Side chain changes in an antibody Fv designed against a DUF4129 protein

The target is a DUF4129 domain-containing protein from Pseudonocardiaceae.

Target sequence: MTRAGDPWAVARQARTLNEAHDAVGRLRPPPSGEMPVWLEFYRRSAAVYAEVAETDRGHHHEALYWAGREARMAEEIDSRIRSGARAD

Starting Fv, numbered sequentially along each chain: VH: QVQLVESGGGVVRPGRSLRLSCAASGFTLSDYVMNWVRQAPGKGLEWVAYILPIGNLKYYRDSVKGRFTISRDDSKNTLYLQMNSLRTEDTAVYYCARLRTKEHPGVFLYLGMDVWGLGTTVTVSS VL: DIVMTQSPLSLSVTPGEPASISCRSSQSLVDGSGYIYLDWYLQKPGHSPQLLIYLVSNRYSGVPDRFSGSGSGTEYTLKISRVEAEDVGVYYCMQSYDSTLTFGQGTKLEIK

Predicted structure:
């Protein structure tokens, strides 16, 4: 089933670490992107790598590294958004 | 003093449920990969499930998928195993075990299960 | 699942003599980064398992240096240079290469 305007559809189908890298790379925001855009990117990419950790058994530990890294980046951004809202 | 203490074992008939608990002290349980490992009477060790600190990812041995659920409660520093639709082959001593990890550039390392509880016994019989 | 096969399944050793335990995996445990996900555990009679060696050859804290591990690919060995009475128990290898973990069937070590 294909959803119109869902840029992550291909990435969710990734089964190998290389496929995940390729798909996530195409969805990476420009450096000037707003924090909510980057938060969404990191959350979604973390989920892609977490799925690949199960499906690409020969790269389980590498995929887990990327899942953890992307999740940490998301948490850091989320924390900044929450702190900025309270500090303001 | 790092310690794991399992509880919730018992004697039940096939098809019933049990919930095992594993209380952790001396460390923060959510910083580690936490495991359930079982050992049937007179048999070897058999891994059951683990839960990671990353995104609460959970993995199960095939024979328990859909029947068992691993979870944790960070506020109680406690690991759980909900066991449904129990079978006689689930009879075992159930251990919880802490798996050490290290994030190394490009790879998430598993460094062995260094802390084990004393186990809790589950007997499934008619 | 990755099948781990230990040999021998039982071993009787005279105190002070060496012991060697083999573990064979149904596929390579070497990942793309060169790490090898093979651990060794000892379960002494009446006790919970304890970690001896992780990542093939790294002794866990407090493990005597008479224990050593080696291997690559699909073949791994635990060696005890001089067996002592406290080494009695069942030795397990375990793979953590993929998302599921599997133990070998165990090797029981006894003193003659």
């Amino acid at each position: 089933m294909t959803r119109a305007g869902d840029p992550w559809a291909v990435a969710r189908q990734a089964r190998t670490l290389n496929e995940a890298h390729d798909a996530v790379g195409r969805l990476r925001p420009p450096p000037s992107g707003e924090m909510p855009v980057w938060l969404e990117f990191y959350r979604r990419s973390a989920a892609v790598y977490a799925e690949v950790a199960e499906t690409d058994r020969g790269h389980h530990h590498e995929a887990l590294y990327w899942a953890g890294r992307e999740a940490r980046m998301a948490e850091e951004i989320d924390s900044r958004i929450r702190s900025g809202a309270r500090a303001d | 003093q790092v310690q794991l203490v399992e509880s919730g074992g018992g004697v039940v008939r096939p098809g019933r449920s049990l919930r095992l608990s594993c209380a952790a002290s001396g460390f923060t349980l959510s910083d580690y990969v936490m495991n359930w490992v079982r050992q049937a009477p007179g048999k070897g060790l058999e891994w059951v499930a683990y839960i990671l600190p990353i995104g609460n990812l959970k993995y199960y041995r095939d024979s328990v998928k859909g029947r068992f659920t691993i979870s944790r409660d960070d506020s109680k520093n406690t690991l759980y195993l909900q066991m449904n639709s129990l079978r006689t082959e689930d009879t075992a001593v159930y251990y919880c075990a802490r798996l050490r990890t290290k994030e190394h550039p490009g790879v998430f390392l598993y460094l062995g299960m260094d802390v084990w509880g004393l186990g809790t016994t589950v007997t499934v019989s008619s | 699942d990755i099948v781990m096969t230990q040999s021998p399944l039982s071993l009787s050793v005279t105190p002070g003599e060496p012991a060697s335990i083999s573990c064979r995996s149904s596929q390579s445990l070497v990942d793309g980064s060169g790490y090898i996900y093979l651990d060794w555990y000892l379960q002494k009679p009446g006790h919970s398992p304890q970690l001896l060696i992780y990542l093939v050859s790294n002794r866990y804290s407090g493990v005597p240096d008479r224990f050593s591990g080696s291997g690559s690919g699909t073949e791994y060995t635990l060696k005890i240079s001089r067996v002592e009475a406290e080494d009695v128990g069942v030795y397990y290898c375990m793979q953590s290469y993929d998302s599921t973990l599997t133990f070998g069937q165990g090797t029981k070590l006894e003193i003659k």

All structures and binding changes here are computational predictions, not experimental observations.

Step 1 makes four heavy chain mutations: I to H at position 54, G to Y at 106, F to H at 108 and Y to G at 110. This binder is predicted to hold the target far less well than the starting design, our baseline. Beforehand, heavy I54 rests on target A67 and G68, heavy F108 on target L64 and Y65, and heavy Y110 on target H61 and L64. The variant cannot be placed reliably, so lost hydrophobic packing is only a possible cause.

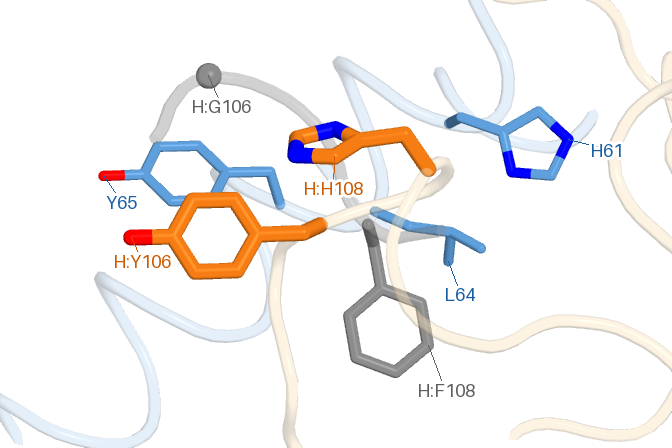
Heavy F to H at 108 and G to Y at 106 are overlaid on the earlier pose near target H61, L64 and Y65, with old side chains gray, new ones orange and target residues blue. Each close-up shows one of several predicted models, with close polar atoms joined by dashes; a bond that most other predictions lack is treated as absent in the text.

Step 2 is D to N at light position 31. Versus the baseline, this variant is the weaker predicted binder. Light D31 only grazes target G58 and H61, and the variant's pose is uncertain. Asparagine keeps the shape but drops the charge, which hints at an electrostatic role.

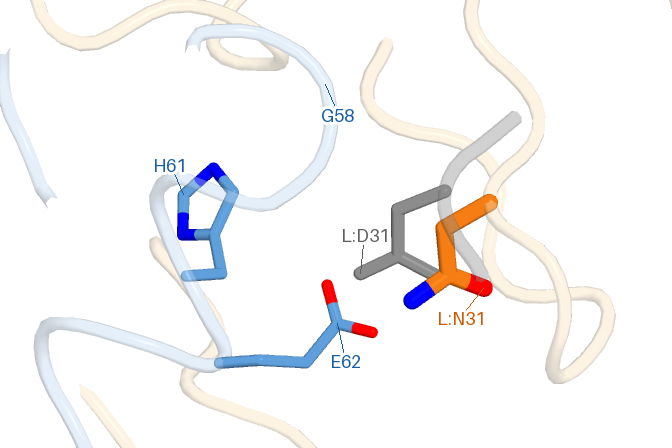
Light D to N at 31 is overlaid on the earlier pose near target G58, H61 and E62.

Step 3 is Y to L at heavy position 110. Computed affinity increases, and this becomes the baseline. The tyrosine hydrogen-bonds to target H60 and lies against target H61 and L64, while leucine keeps only the H61 contact. Elsewhere, light G32 gains a backbone hydrogen bond with target G58, and light S33 meets target E62. The smaller side chain may let the light chain settle closer.

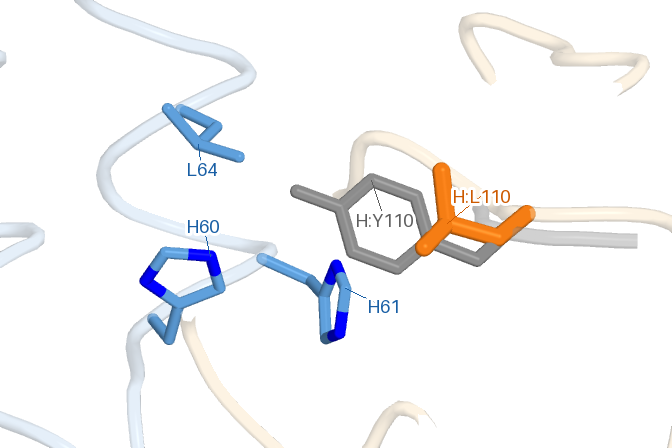
Heavy Y to L at 110 is shown with target H60, H61 and L64.

Step 4 combines heavy Y to L at position 50 and E to S at 103 with light D to Y at 31 and D to N at 98. The set is a large predicted loss for binding. No dependable pose emerges, but the mutations remove the acids from the salt bridges of heavy E103 with target R72 and light D98 with target R57, which plausibly contributes.

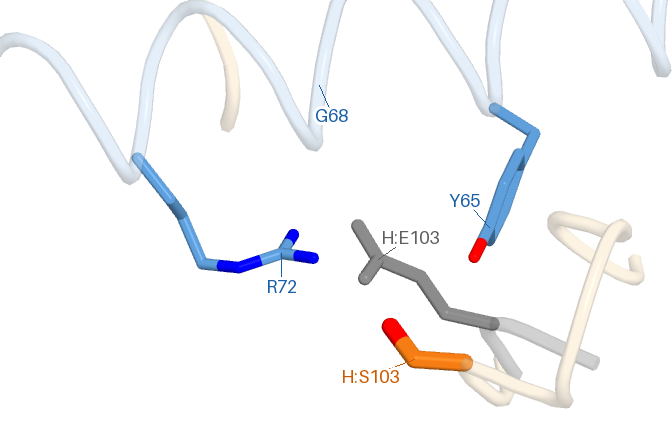
Heavy E to S at 103 is overlaid on the earlier pose near target Y65, G68 and R72.

Step 5 combines heavy G to P at position 106 and F to L at 108 with light G to S at 32 and S to K at 33. With these in place, the binder is expected to outbind the baseline, and all four are carried forward. Light S32 keeps the backbone bond with target G58, adds hydrogen bonds to that residue's backbone and to target E62, and touches target H59. Light K33 stays against target E62, though without the serine's backbone bond. Heavy L108, like the phenylalanine, bonds through its backbone to target H61 and covers target L64 and Y65. Heavy P106 makes little contact but may stiffen its loop. This step alone cannot apportion the credit.

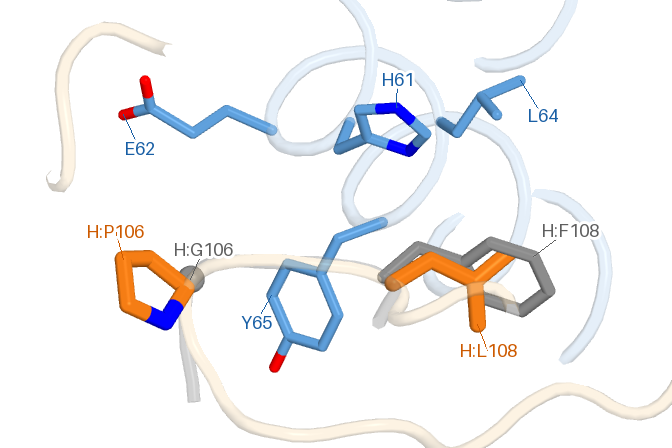
Heavy F to L at 108 and G to P at 106 are shown with target H61, E62, L64 and Y65.

Step 6 combines heavy P to G at position 106 and L to F at 108 with light D to A at 31 and D to S at 98. Afterward, the binder shows a large loss in modelled affinity relative to the baseline. Light S98 gives up the salt bridge to target R57 and most contact with target H60, while heavy E103 and P105 come away from target Y65. A new salt bridge from light K33 to target E62 apparently does not compensate.

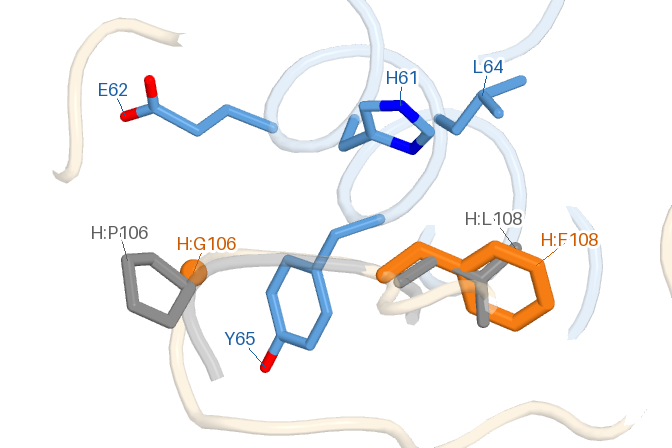
Heavy L to F at 108 and P to G at 106 are shown with target H61, E62, L64 and Y65.

Step 7 is P to G at heavy position 106 alone. This binder is predicted to grip the target less well than the baseline. Neither residue makes much contact, but with glycine the neighboring heavy P105 no longer rests on target Y65. Proline restricts the backbone where glycine frees it, so its value probably lies in shaping the CDR-H3 loop.

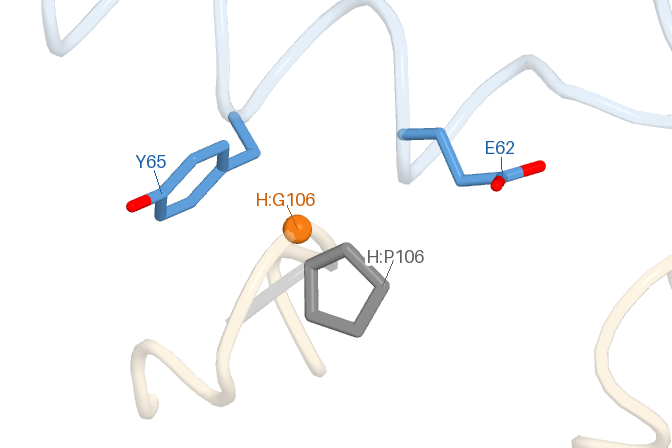
Heavy P to G at 106 is shown with target E62 and Y65.

Step 8 combines heavy I to H at position 54, Y to V at 59 and P to Y at 106 with light D to Q at 98. Against the baseline, this variant is expected to be much the weaker binder. Heavy H54 gains a hydrogen bond to target E75, and heavy Y106 reaches target Y65 and W66. However, heavy V59 loses the tyrosine's contacts with target A50 and L64, and light Q98 offers target R57 a hydrogen bond in place of a salt bridge. The losses seem to outweigh the additions.

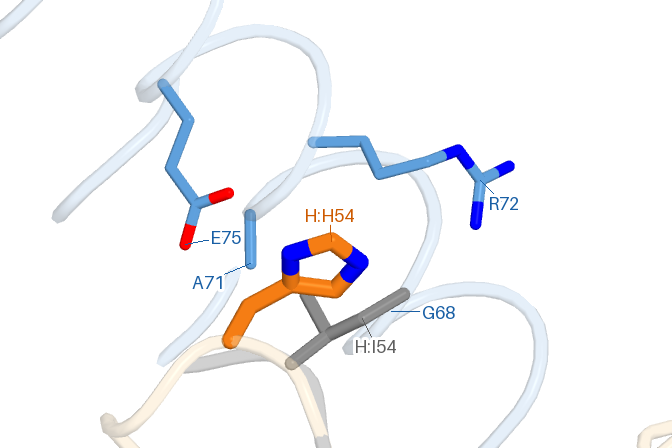
Heavy I to H at 54 is shown with target G68, A71, R72 and E75.

Step 9 is Q to E at light position 27. Predicted affinity rises, and the mutation joins the baseline. Glutamine only brushes target R57, whereas the similarly sized glutamate forms a salt bridge with it. That charge pairing likely explains the gain, even though heavy Y59 loses contact with target A50 and L64, and heavy K65 loses a salt bridge to target E54.

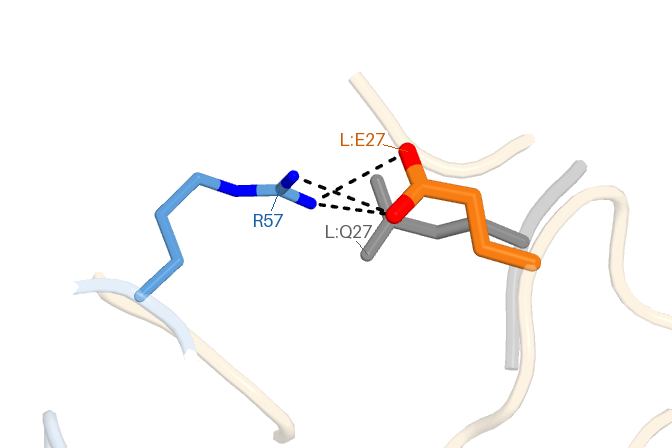
Light Q to E at 27 is shown with target R57.

Step 10 is E to Y at heavy position 103. The mutation is a large computed loss for binding. Tyrosine still lies against target Y65, adds packing with target G68 and R72, and hydrogen-bonds to that arginine. It cannot keep the glutamate's salt bridge, however, which suggests that charge is worth more here than extra surface.

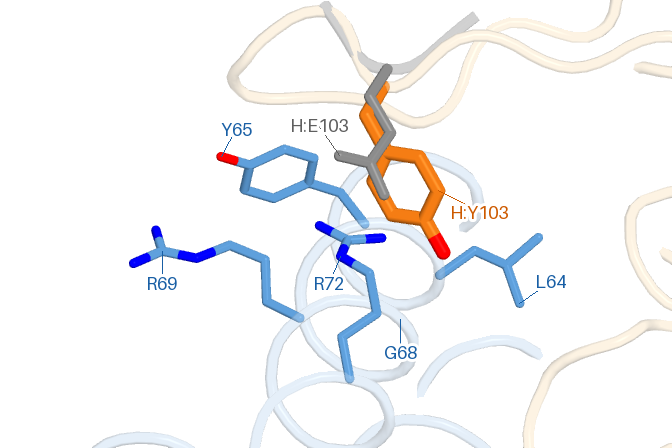
Heavy E to Y at 103 is shown with target L64, Y65, G68, R69 and R72.

Step 11 is D to L at light position 31. With leucine in place, the binder is predicted to fall far short of the baseline. Leucine sits more closely against target G58 than aspartate does, but heavy L108 loses a backbone hydrogen bond to target H61. Since asparagine also fares poorly, the charge may matter, and a hydrophobic replacement may further disturb the polar surroundings.

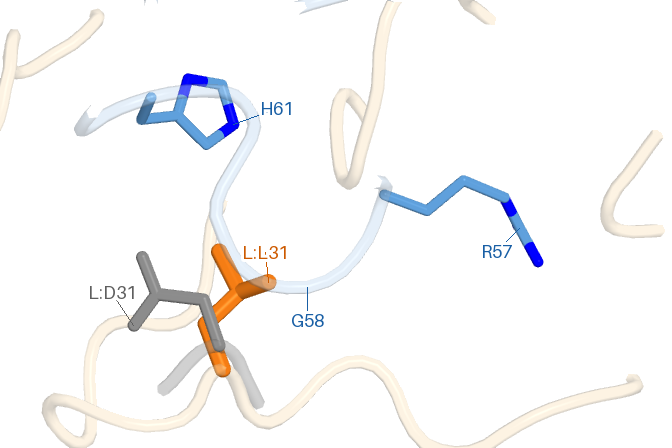
Light D to L at 31 is shown with target R57, G58 and H61.

Step 12 combines heavy L to I at position 52 with light D to R at 31, S to L at 96 and S to A at 99. After these mutations, the binder is expected to show a steep loss in affinity relative to the baseline. Heavy I52 and light L96 keep their predecessors' contacts, and light R31 hydrogen-bonds to the backbone of target R57 and G58. Yet light S32 loses its bonds to target G58, and heavy L108 loses a bond to target H61. The arginine may displace an existing network.

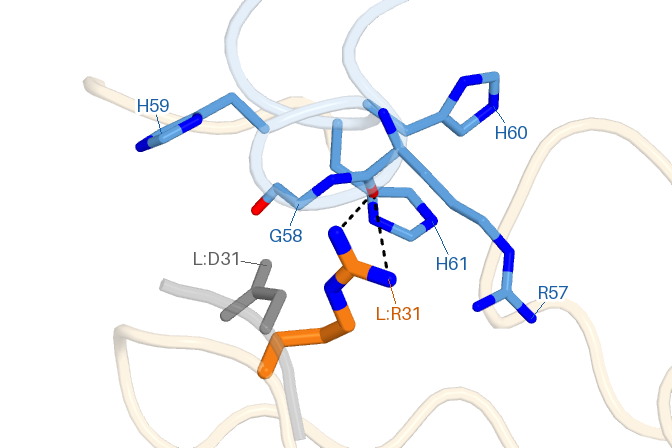
Light D to R at 31 is shown with target R57, G58, H59, H60 and H61.

Step 13 combines heavy L to V at position 52, V to W at 107 and L to F at 108 with light S to D at 32. This binder is modelled as sticking to the target far worse than the baseline. Without a trustworthy pose, explanations are tentative. Tryptophan may be too bulky where heavy V107 fits against target H61 and E62, and light D32 may repel target E62, the serine's hydrogen-bond partner.

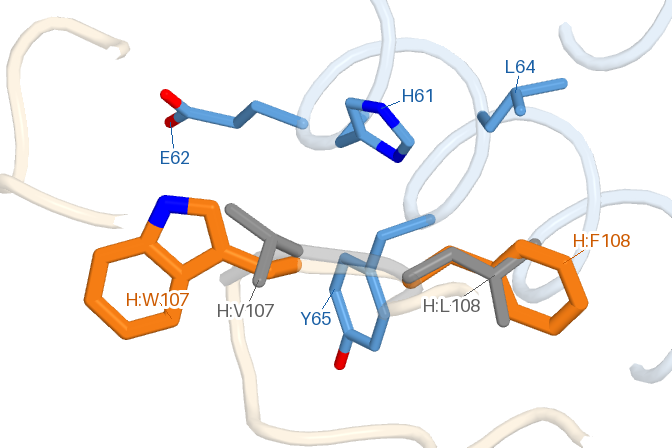
Heavy L to F at 108 and V to W at 107 are shown with target H61, E62, L64 and Y65.

Step 14 is Y to F at light position 97. The variant is predicted to be about as good a binder as the baseline, which keeps its tyrosine. Both residues lean on target R57 and bond to target H61 through the backbone, so the hydroxyl seems dispensable.

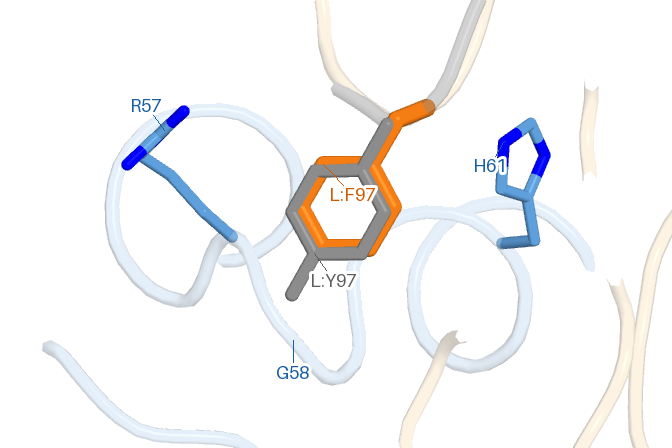
Light Y to F at 97 is shown with target R57, G58 and H61.

Step 15 combines heavy L to V at position 108 with light Y to H at 97, D to S at 98 and S to V at 99. Computed affinity drops sharply from the baseline. Heavy V108 retains the leucine's contacts, and light V99 adds packing with target E54 and H60. The likelier trouble is at target R57, which loses both the ring at light 97 and the salt bridge from light 98.

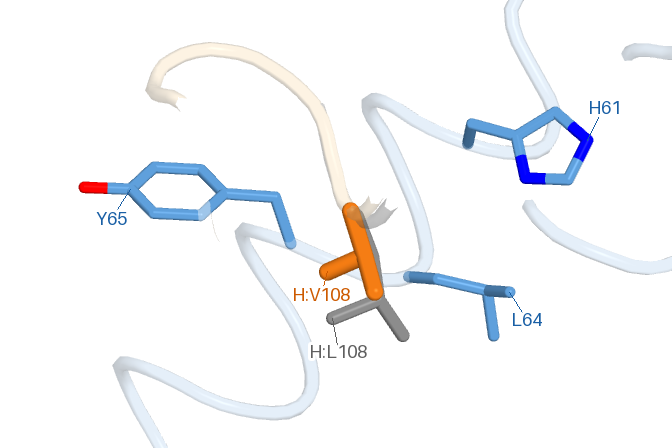
Heavy L to V at 108 is shown with target H61, L64 and Y65.

Step 16 is V to Q at heavy position 107. This is a large loss for predicted binding. Valine nestles against target H61 and E62, while the longer, polar glutamine only skims them. A compact, branched hydrophobic side chain probably fills this spot better and may also steady the loop.

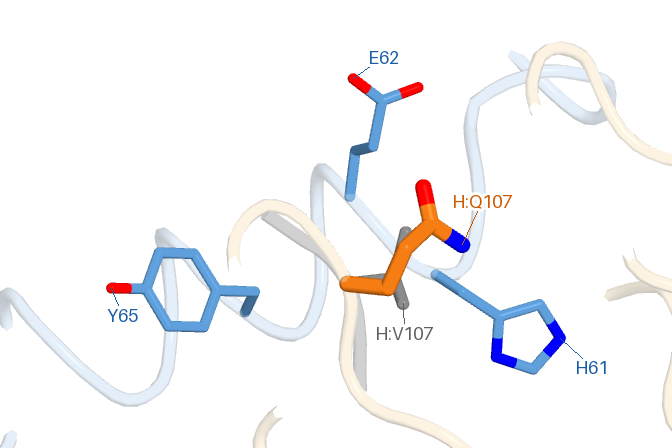
Heavy V to Q at 107 is shown with target H61, E62 and Y65.

Step 17 is P to Y at heavy position 106. With tyrosine in place, the binder is expected to underperform the baseline. Proline here touches target E62, whereas tyrosine lies against target Y65 and W66. As with glycine, heavy P105 loses its contact with target Y65. A small and a large replacement sharing this effect supports the idea that proline sets the loop's shape.

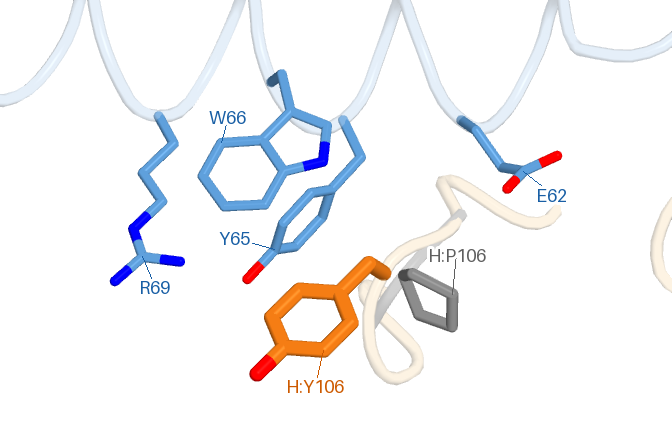
Heavy P to Y at 106 is shown with target E62, Y65, W66 and R69.

Step 18 is Y to R at light position 37. Afterward, the binder shows lower modelled affinity than the baseline. Both side chains contact target H61, but with arginine, heavy L108 loses a backbone bond to that histidine and its packing with target Y65. The flat ring may support this arrangement better than a flexible, charged chain.

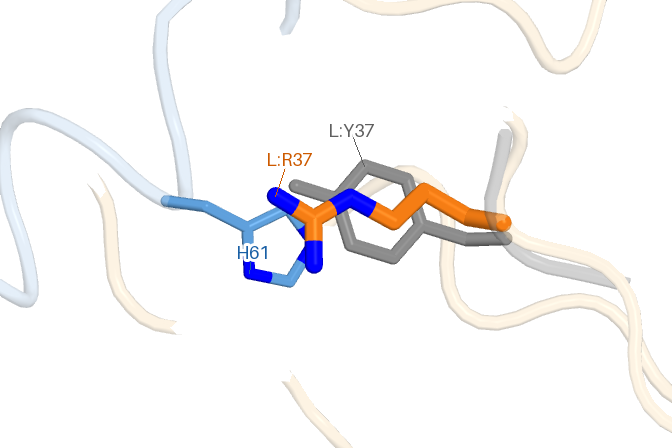
Light Y to R at 37 is shown with target H61.

The best design overall is the baseline set in step 9. It carries heavy P106, L108 and L110 with light E27, S32 and K33. It is predicted to bind far better than the start, and its interface is modelled with confidence.

Final sequence: VH: QVQLVESGGGVVRPGRSLRLSCAASGFTLSDYVMNWVRQAPGKGLEWVAYILPIGNLKYYRDSVKGRFTISRDDSKNTLYLQMNSLRTEDTAVYYCARLRTKEHPPVLLLLGMDVWGLGTTVTVSS VL: DIVMTQSPLSLSVTPGEPASISCRSSESLVDSKGYIYLDWYLQKPGHSPQLLIYLVSNRYSGVPDRFSGSGSGTEYTLKISRVEAEDVGVYYCMQSYDSTLTFGQGTKLEIK

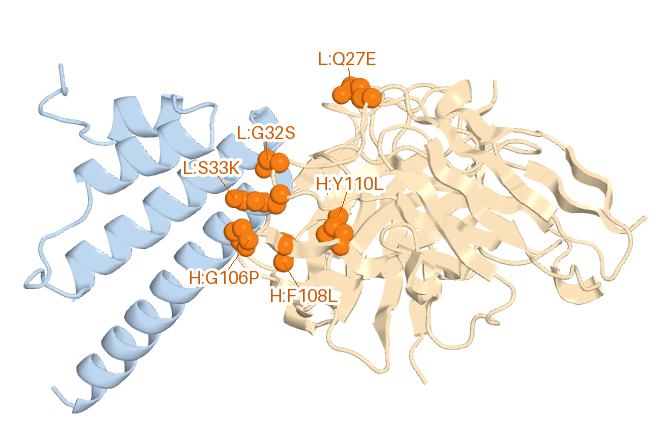
The whole final complex is shown with the target pale blue, the binder pale orange and side chains that differ from the start as orange spheres.

The predictions favor a binder that surrounds target H61. Heavy L108 and light S96 and Y97 bond to it through their backbones, while heavy V107, heavy L110 and light Y37 pack around it. The preferred side chains are compact valine at heavy 107, leucine over tyrosine at heavy 110, and aromatic rings at light 37 and 97. Along the target helix, hydrophobic heavy L52 and L108 cover target L64, and proline at heavy 106 appears to keep heavy P105 against target Y65.

Around this core, the predictions favor acids facing the target's arginines: heavy E103 for target R72, and light E27 and D98 for target R57. They also favor a small hydrogen-bonding residue at light 32 for target G58, H59 and E62, although light 32 and 98 are only ever changed alongside other positions. Aspartate is preferred at light 31, for reasons its sparse contacts do not settle. The changes to avoid are removing these acids, replacing heavy P106, and putting long polar side chains at heavy 107 or light 37. Added contact is no assurance of better predicted binding when it costs a salt bridge or an established backbone hydrogen bond.